# Changing a minibinder for a metal-sulfur cluster biosynthetic enzyme

The starting design is an 88-residue minibinder that lays three helices against a metal-sulfur cluster biosynthetic enzyme from Lactobacillaceae. All structures and effects on binding here are computer predictions, not measurements.

Target: MDESQHNRIMAVLTTVIDPELRLDVVNLGFINQVTFDQSGLLVIKLDSATMGCPISAIIEALVKEALAVLPEVVSVRVEHVWQPQWAINHMSPFARMSLGLY

Starting design: MSKKSRVKEAFRAFEEAKSELFEFLKTHRSEKEGREEADRKAREVLEKLSELMQVIAENADDPEIQSVLHRLRERAFKSYVKRKEAAQ

This is the structural model for those sequences.
């Protein structure tokens, strides 16, 4: 996956808003890994460790919906991972301030 | 320009860049030249996000800026929800 493709995917993911926290999934640190293969399969490893049930299912559906606008993407698969240290470490300064976490 | 104005402007620029990319992708899905423009708009989104994060970092200790950011976020979320409902 080249840099331009990664940028398009990440930029689109910034439009996916967690309905509980009201911030995008990129700033919240929810995107653990993005892989895109030759068949056009886009796999999103979504870190669900800090999500309440049923928020993870809602965010999965929103992620699939948002990424469908990319013409090179044939299908999207979301894999849920549980790595609380990753989510905490990758929350952006924007998200930390917005949620009152310094 | 005031600190509050800088935060508001940076936040608005990020929200606008996201909207422009998303609307562009919805209307230009199959064009070859659309790929290059989508790349430019994607870089703009990430650039505006980086700029917003910098402005926030410069003002991290200011409770007034925290309050402004909270209000901007709430307003943007309400608009997002209305757009999703209208699209159904």
């Amino acid at each position: 996956m080249d840099e331009s493709q990664h940028n398009r995917i990440m930029a689109v993911l910034t439009t996916v808003i967690d309905p509980e926290l009201r911030l995008d999934v990129v700033n919240l640190g929810f995107i653990n890994q993005v892989t895109f293969d030759q068949s056009g399969l886009l796999v999103i490893k979504l870190d669900s460790a800090t999500m309440g049930c049923p928020i993870s299912a809602i965010i999965e559906a929103l992620v699939k919906e948002a990424l469908a606008v990319l013409p090179e993407v044939v299908s999207v698969r979301v894999e849920h991972v549980w790595q609380p240290q990753w989510a905490i470490n990758h929350m952006s300064p924007f998200a930390r301030m917005s949620l009152g976490l310094y | 320009m005031s600190k509050k104005s800088r935060v508001k402007e940076a936040f608005r620029a990020f929200e606008e860049a996201k909207s422009e990319l998303f609307e562009f992708l919805k209307t230009h899905r199959s064009e070859k030249e659309g790929r290059e423009e989508a790349d430019r708009k994607a870089r703009e989104v990430l650039e505006k996000l980086s700029e917003l994060m910098q402005v926030i970092a410069e003002n991290a200790d200011d409770p007034e800026i925290q309050s402004v950011l909270h209000r901007l976020r709430e307003r943007a979320f309400k608009s997002y929800v209305k757009r999703k409902e209208a699209a159904q």

Binder helix 1 runs past target T14 and V69, helix 2 crosses target R8 and A11, and helix 3 meets the target loop around R22. All three reach target F94. Each variant alters the binder and is compared with the parent, the best design so far.

## 1. F11L

F11, in helix 1, rests against target F94. What does a smaller leucine do there?

Result: This is expected to hurt greatly, leaving no reliable binding position. Leucine may lack the reach or surface to cover the target's ring.

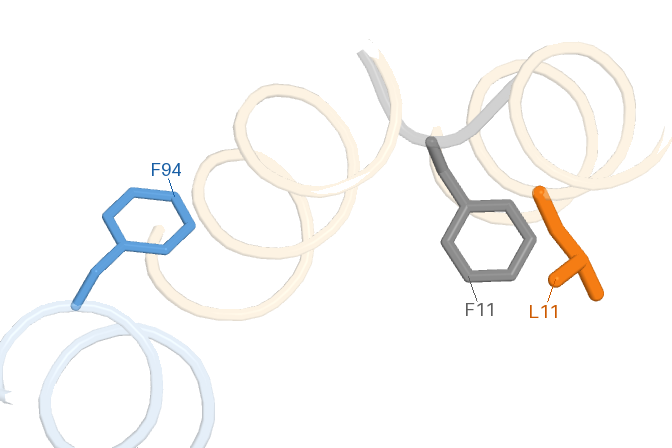
F11L near target F94, with the old side chain gray, the new one orange and target residues blue. Only one of the repeated predictions is pictured each time, with dashes for its possible hydrogen bonds; the text follows the consensus of the predictions, so the two can differ.

## 2. K26E/V45I

K26 in helix 1 grazes target V69, and V45 in helix 2 contacts target A11. What follows from reversing one's charge and enlarging the other?

Result: The pair should hurt badly, and the placement becomes uncertain. Isoleucine might crowd target A11, but neither change is tested alone.

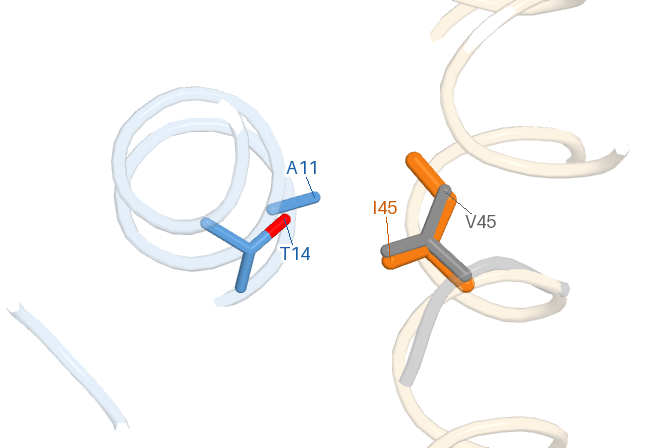
V45I beside target A11 and T14.

## 3. K18M

K18, in helix 1, lies against target T14 and T15 and hydrogen-bonds to the T14 backbone. How does uncharged methionine compare?

Result: It is expected to hurt severely, with no dependable docking. Methionine is similarly long and flexible, so lysine's charged tip may matter.

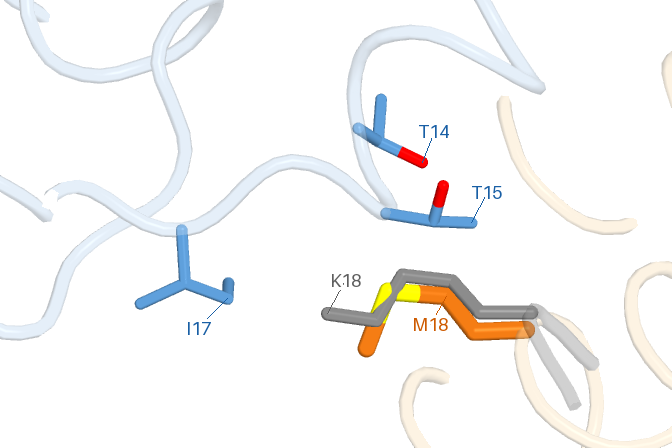
K18M near target T14, T15 and I17.

## 4. K18E/E74D

K18 meets target T14 and T15, while E74 in helix 3 forms a salt bridge with target R22. What happens with glutamate and a shorter acid, respectively?

Result: Predicted binding is hurt greatly, and the arrangement is unresolved. Losing lysine's positive charge could again contribute, as could aspartate's shorter reach.

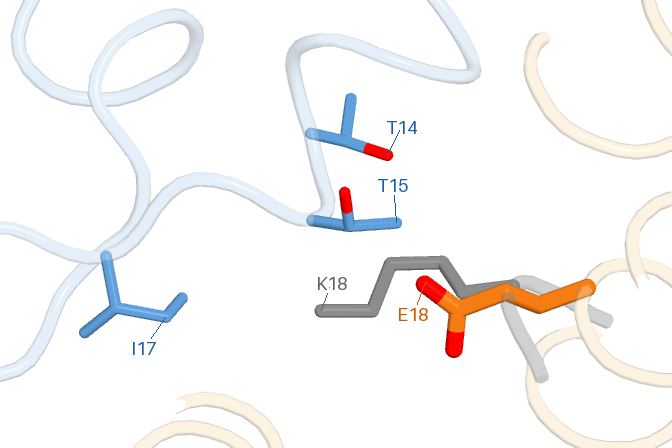
K18E near target T14, T15 and I17.

## 5. F77E

F77, in helix 3, covers target loop residues I17, P19 and R22. How does an acid fare here?

Result: Glutamate is expected to hurt a great deal, leaving the binder without a convincing placement. Any attraction to target R22 apparently cannot replace the ring's nonpolar contact.

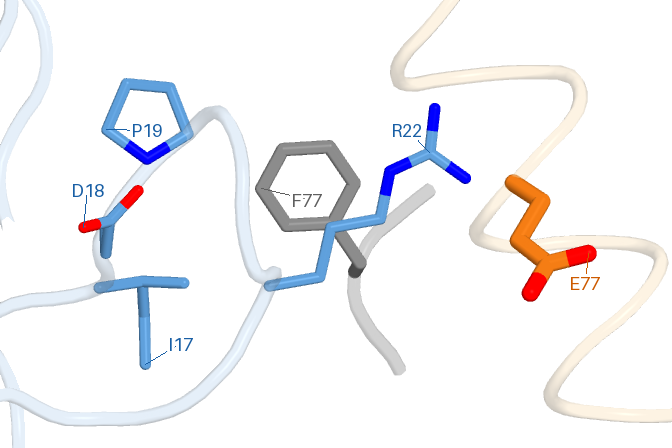
F77E, overlaid on the parent's pose, with target I17, D18, P19 and R22.

## 6. F11I/F22Y

In helix 1, F11 touches target F94 and F22 touches target V69. What comes of branching the first and adding a hydroxyl to the second?

Result: Together they should hurt severely, and no trustworthy complex emerges. Isoleucine may share leucine's limited reach, or the hydroxyl may suit its nonpolar neighbor poorly.

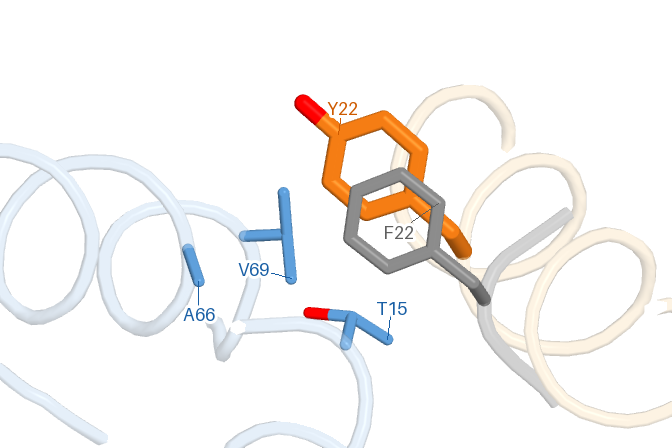
F22Y among target T15, A66 and V69.

## 7. F22Y/F77D

F22 contacts target V69, and F77 covers the target loop at P19. What if tyrosine is paired with aspartate?

Result: The change is expected to hurt heavily, with docking again uncertain. Losing the F77 ring could be enough, so tyrosine's own effect remains unknown.

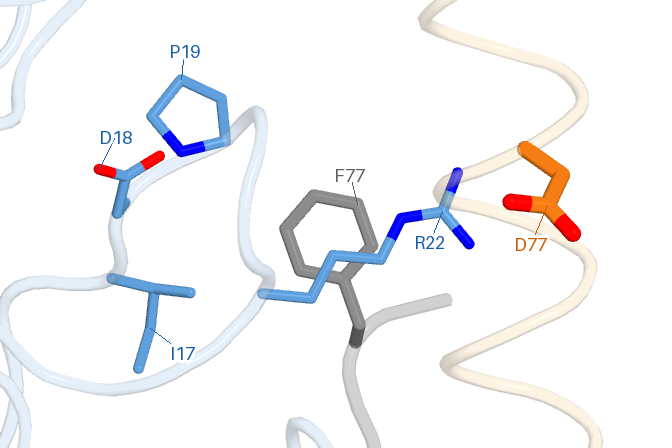
F77D, overlaid on the parent's pose, with target I17, D18, P19 and R22.

## 8. F14L/A60V

F14 in helix 1 contacts target T14, while loop residue A60 brushes target M97 and Y102. What does shrinking one and enlarging the other do?

Result: This should hurt greatly, and the model cannot place the binder reliably. Lost ring contact and crowding by valine are both possible causes.

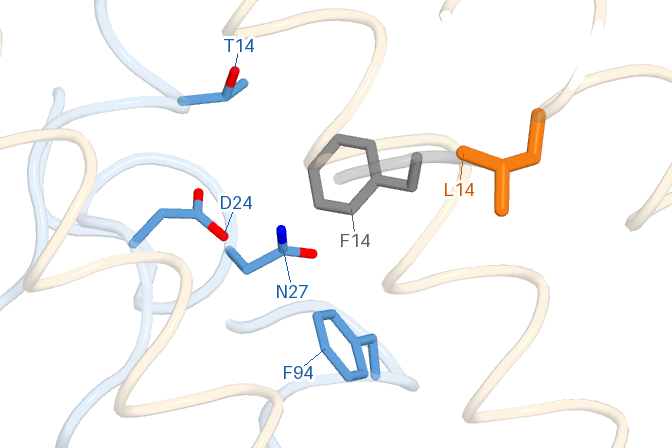
F14L, overlaid on the parent's pose, with target T14, D24, N27 and F94.

## 9. F77R

F77 lies over target I17, P19 and R22. How does a long, positive side chain compare?

Result: Arginine is expected to hurt badly, yielding no credible placement. Both charges fare poorly here, suggesting a need for nonpolar surface.

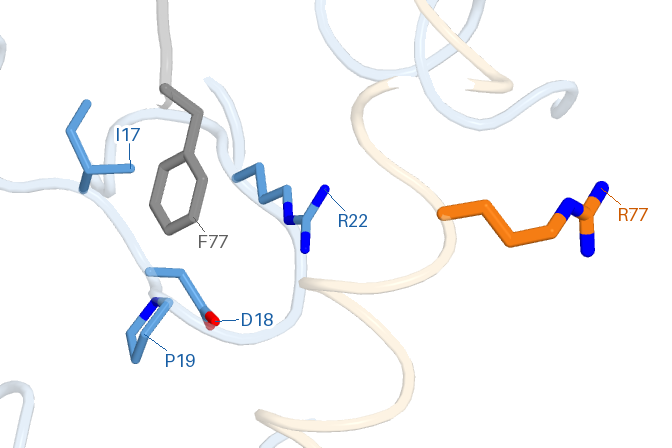
F77R, overlaid on the parent's pose, with target I17, D18, P19 and R22.

## 10. L69V/K84R

In helix 3, L69 touches target F94 and M97, and K84 forms a salt bridge with target E65. What do two conservative changes bring?

Result: They are expected to help greatly, and this variant becomes the parent. V69 keeps leucine's partners and adds target S98, while R84 retains the salt bridge. Valine may allow a closer fit and arginine a better charge pairing, but their contributions cannot be separated.

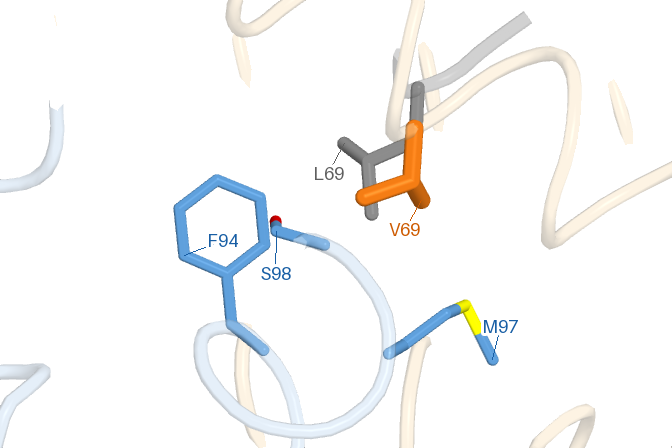
L69V beside target F94, M97 and S98.

## 11. F14H/R29V

F14 contacts target T14, and loop residue R29 now only skims target A68, V69 and P71. What do histidine and valine do in their places?

Result: The pair should hurt, so the parent stays. H14 scarcely reaches target T14, and V29 has no lasting target contact. Binder K18 loses its backbone hydrogen bond, while binder R73 gains one to target R22. Thinner contact at either changed position may be responsible.

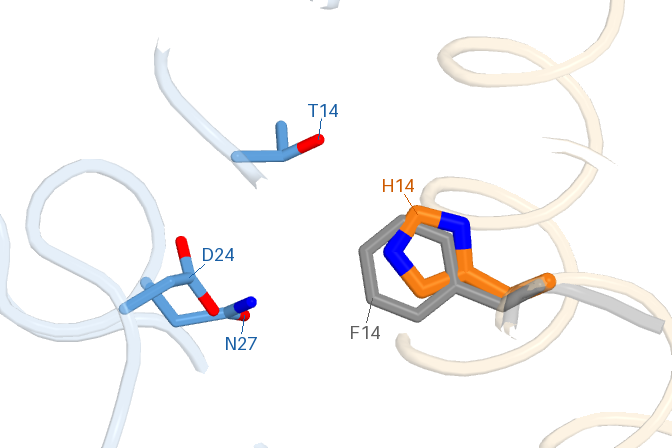
F14H near target T14, D24 and N27.

## 12. L21R/R35G

L21 in helix 1 touches target A11, and R35 in helix 2 lies against the like-charged target R8. What happens when one gains a charge and the other loses its side chain?

Result: This is expected to hurt greatly. The binder shifts, with its R21 only grazing target E20 and L21, and G35 making no steady contact. Helix 1 loses contacts with target T15, V69 and L70. Arginine may be unsuited to the nonpolar site, and glycine may loosen helix 2, outweighing any relief from repulsion.

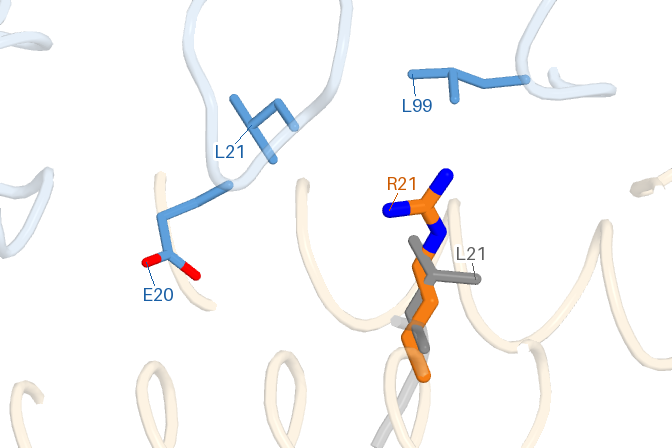
L21R, with the parent overlaid on the new pose, near target E20, L21 and L99.

## 13. M53N

In the parent, M53 of helix 2 rests on target S92 and P93. What does a shorter, polar side chain do?

Result: Asparagine is expected to help and is carried forward. It keeps the P93 contact and hydrogen-bonds to target N27, S92 and the F94 backbone, while binder A57 also gains contact with P93. Its amide probably suits these polar groups better than methionine does. Binder K18 loses its hydrogen bond to target T14, so that bond seems dispensable here.

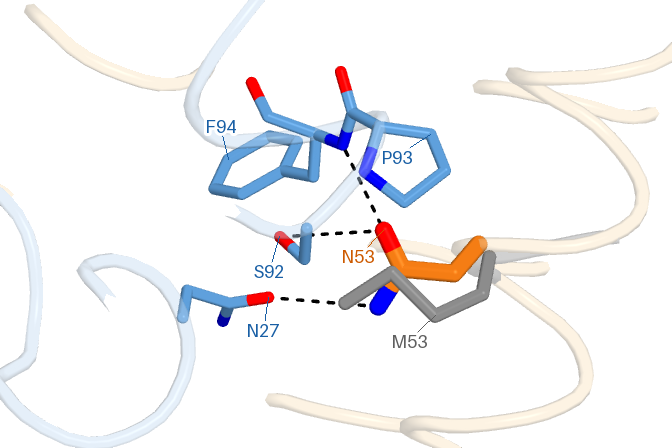
M53N among target N27, S92, P93 and F94.

## 14. R73A

R73, in helix 3, hydrogen-bonds to the backbone of target L21, R22 and S98 and touches L23 and S98. What does trimming it to alanine do?

Result: Predicted binding is about unchanged, and the parent keeps R73. A73 only brushes target L23, F94 and S98. Binder H70 gains contact with target S98, while binder F77 loses target P19. The contacts do not explain why losing those hydrogen bonds costs so little.

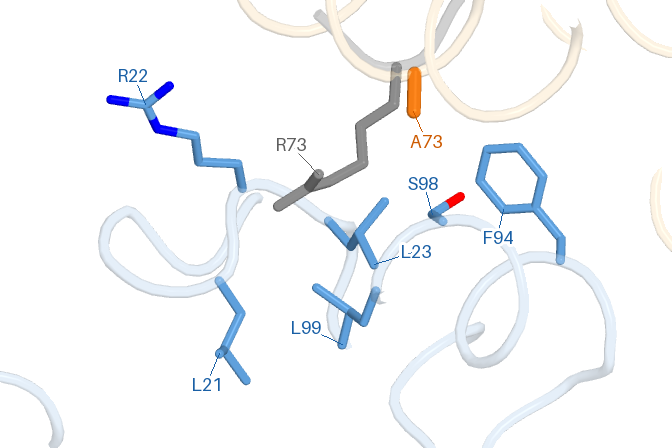
R73A near target L21, R22, L23, F94, S98 and L99.

## 15. A57E

A57, in helix 2, touches target P93. What does a longer, acidic side chain do here?

Result: It should make little difference, so A57 stays. Glutamate keeps the proline contact without gaining a partner, perhaps because its charged end faces solvent.

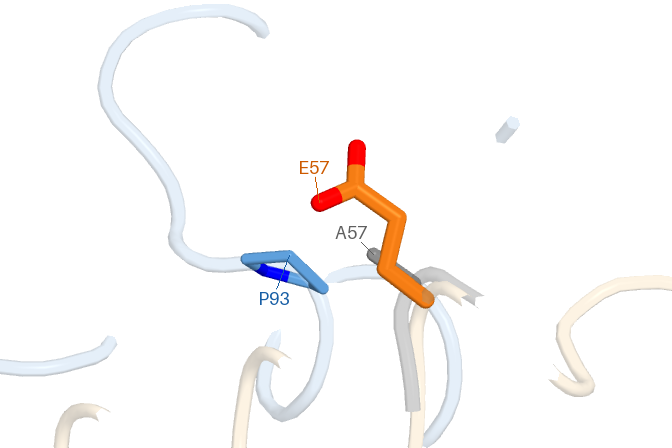
A57E beside target P93.

## 16. F11M/N53Y

F11 contacts target F94, while N53 touches target P93 and hydrogen-bonds to N27, S92 and the F94 backbone. How do methionine and tyrosine compare?

Result: The combination is expected to hurt and is not kept. M11 still reaches target F94. Y53 touches target S92 and F94, but keeps only the hydrogen bond to N27. Binder K18 regains its bond to target T14, while binder L46 and A57 lose target M10 and P93, respectively. Tyrosine may be too bulky for asparagine's network, though methionine could also contribute.

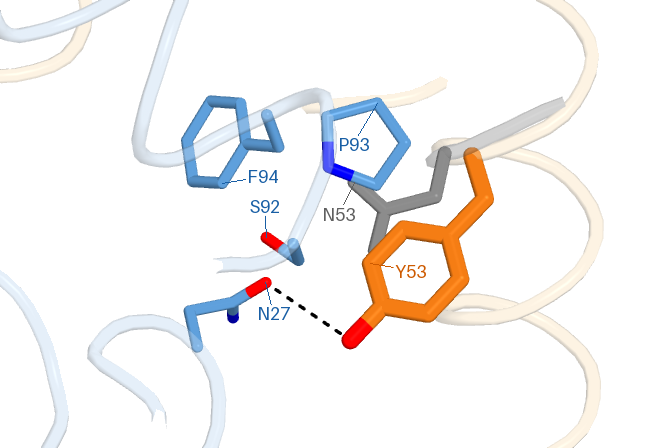
N53Y among target N27, S92, P93 and F94.

## What this target wants

The best design carries M53N/L69V/K84R. It has a confidently modelled interface and is predicted to bind far better than the start.

Final design: MSKKSRVKEAFRAFEEAKSELFEFLKTHRSEKEGREEADRKAREVLEKLSELNQVIAENADDPEIQSVVHRLRERAFKSYVKRREAAQ

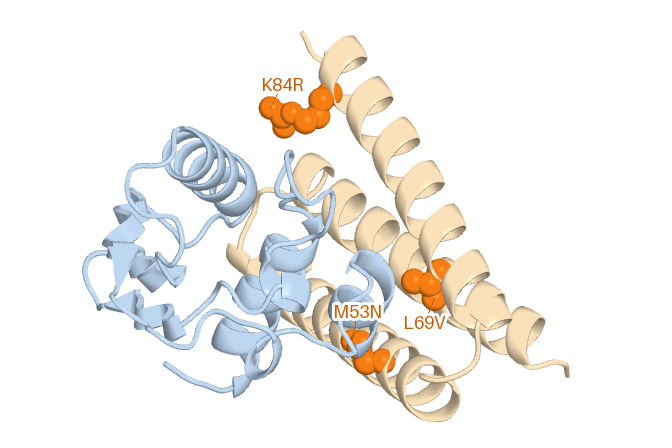
The final complex, with the target pale blue, the binder pale orange and side chains that differ from the start as orange spheres.

The predictions favor nonpolar cover for target F94 and M97, supplied by binder F11, L52, I56 and V69. They also favor keeping binder F77 over the target's I17–R22 loop. Binder F14 against target T14, L21 and V45 against target A11, and F22 against target V69 look worth preserving, though these were only changed in pairs.

Among polar residues, the predictions favor binder K18 near target T14 and a compact amide at binder position 53, facing target N27 and S92. Binder R84 opposite target E65 is favored in combination with V69. Binder positions 57 and 73 appear more tolerant.

The modelled outcomes argue against a charge at binder position 77, leucine at 11 and methionine at 18. They also caution, less firmly, against a charge at 21 or a bulky ring at 53.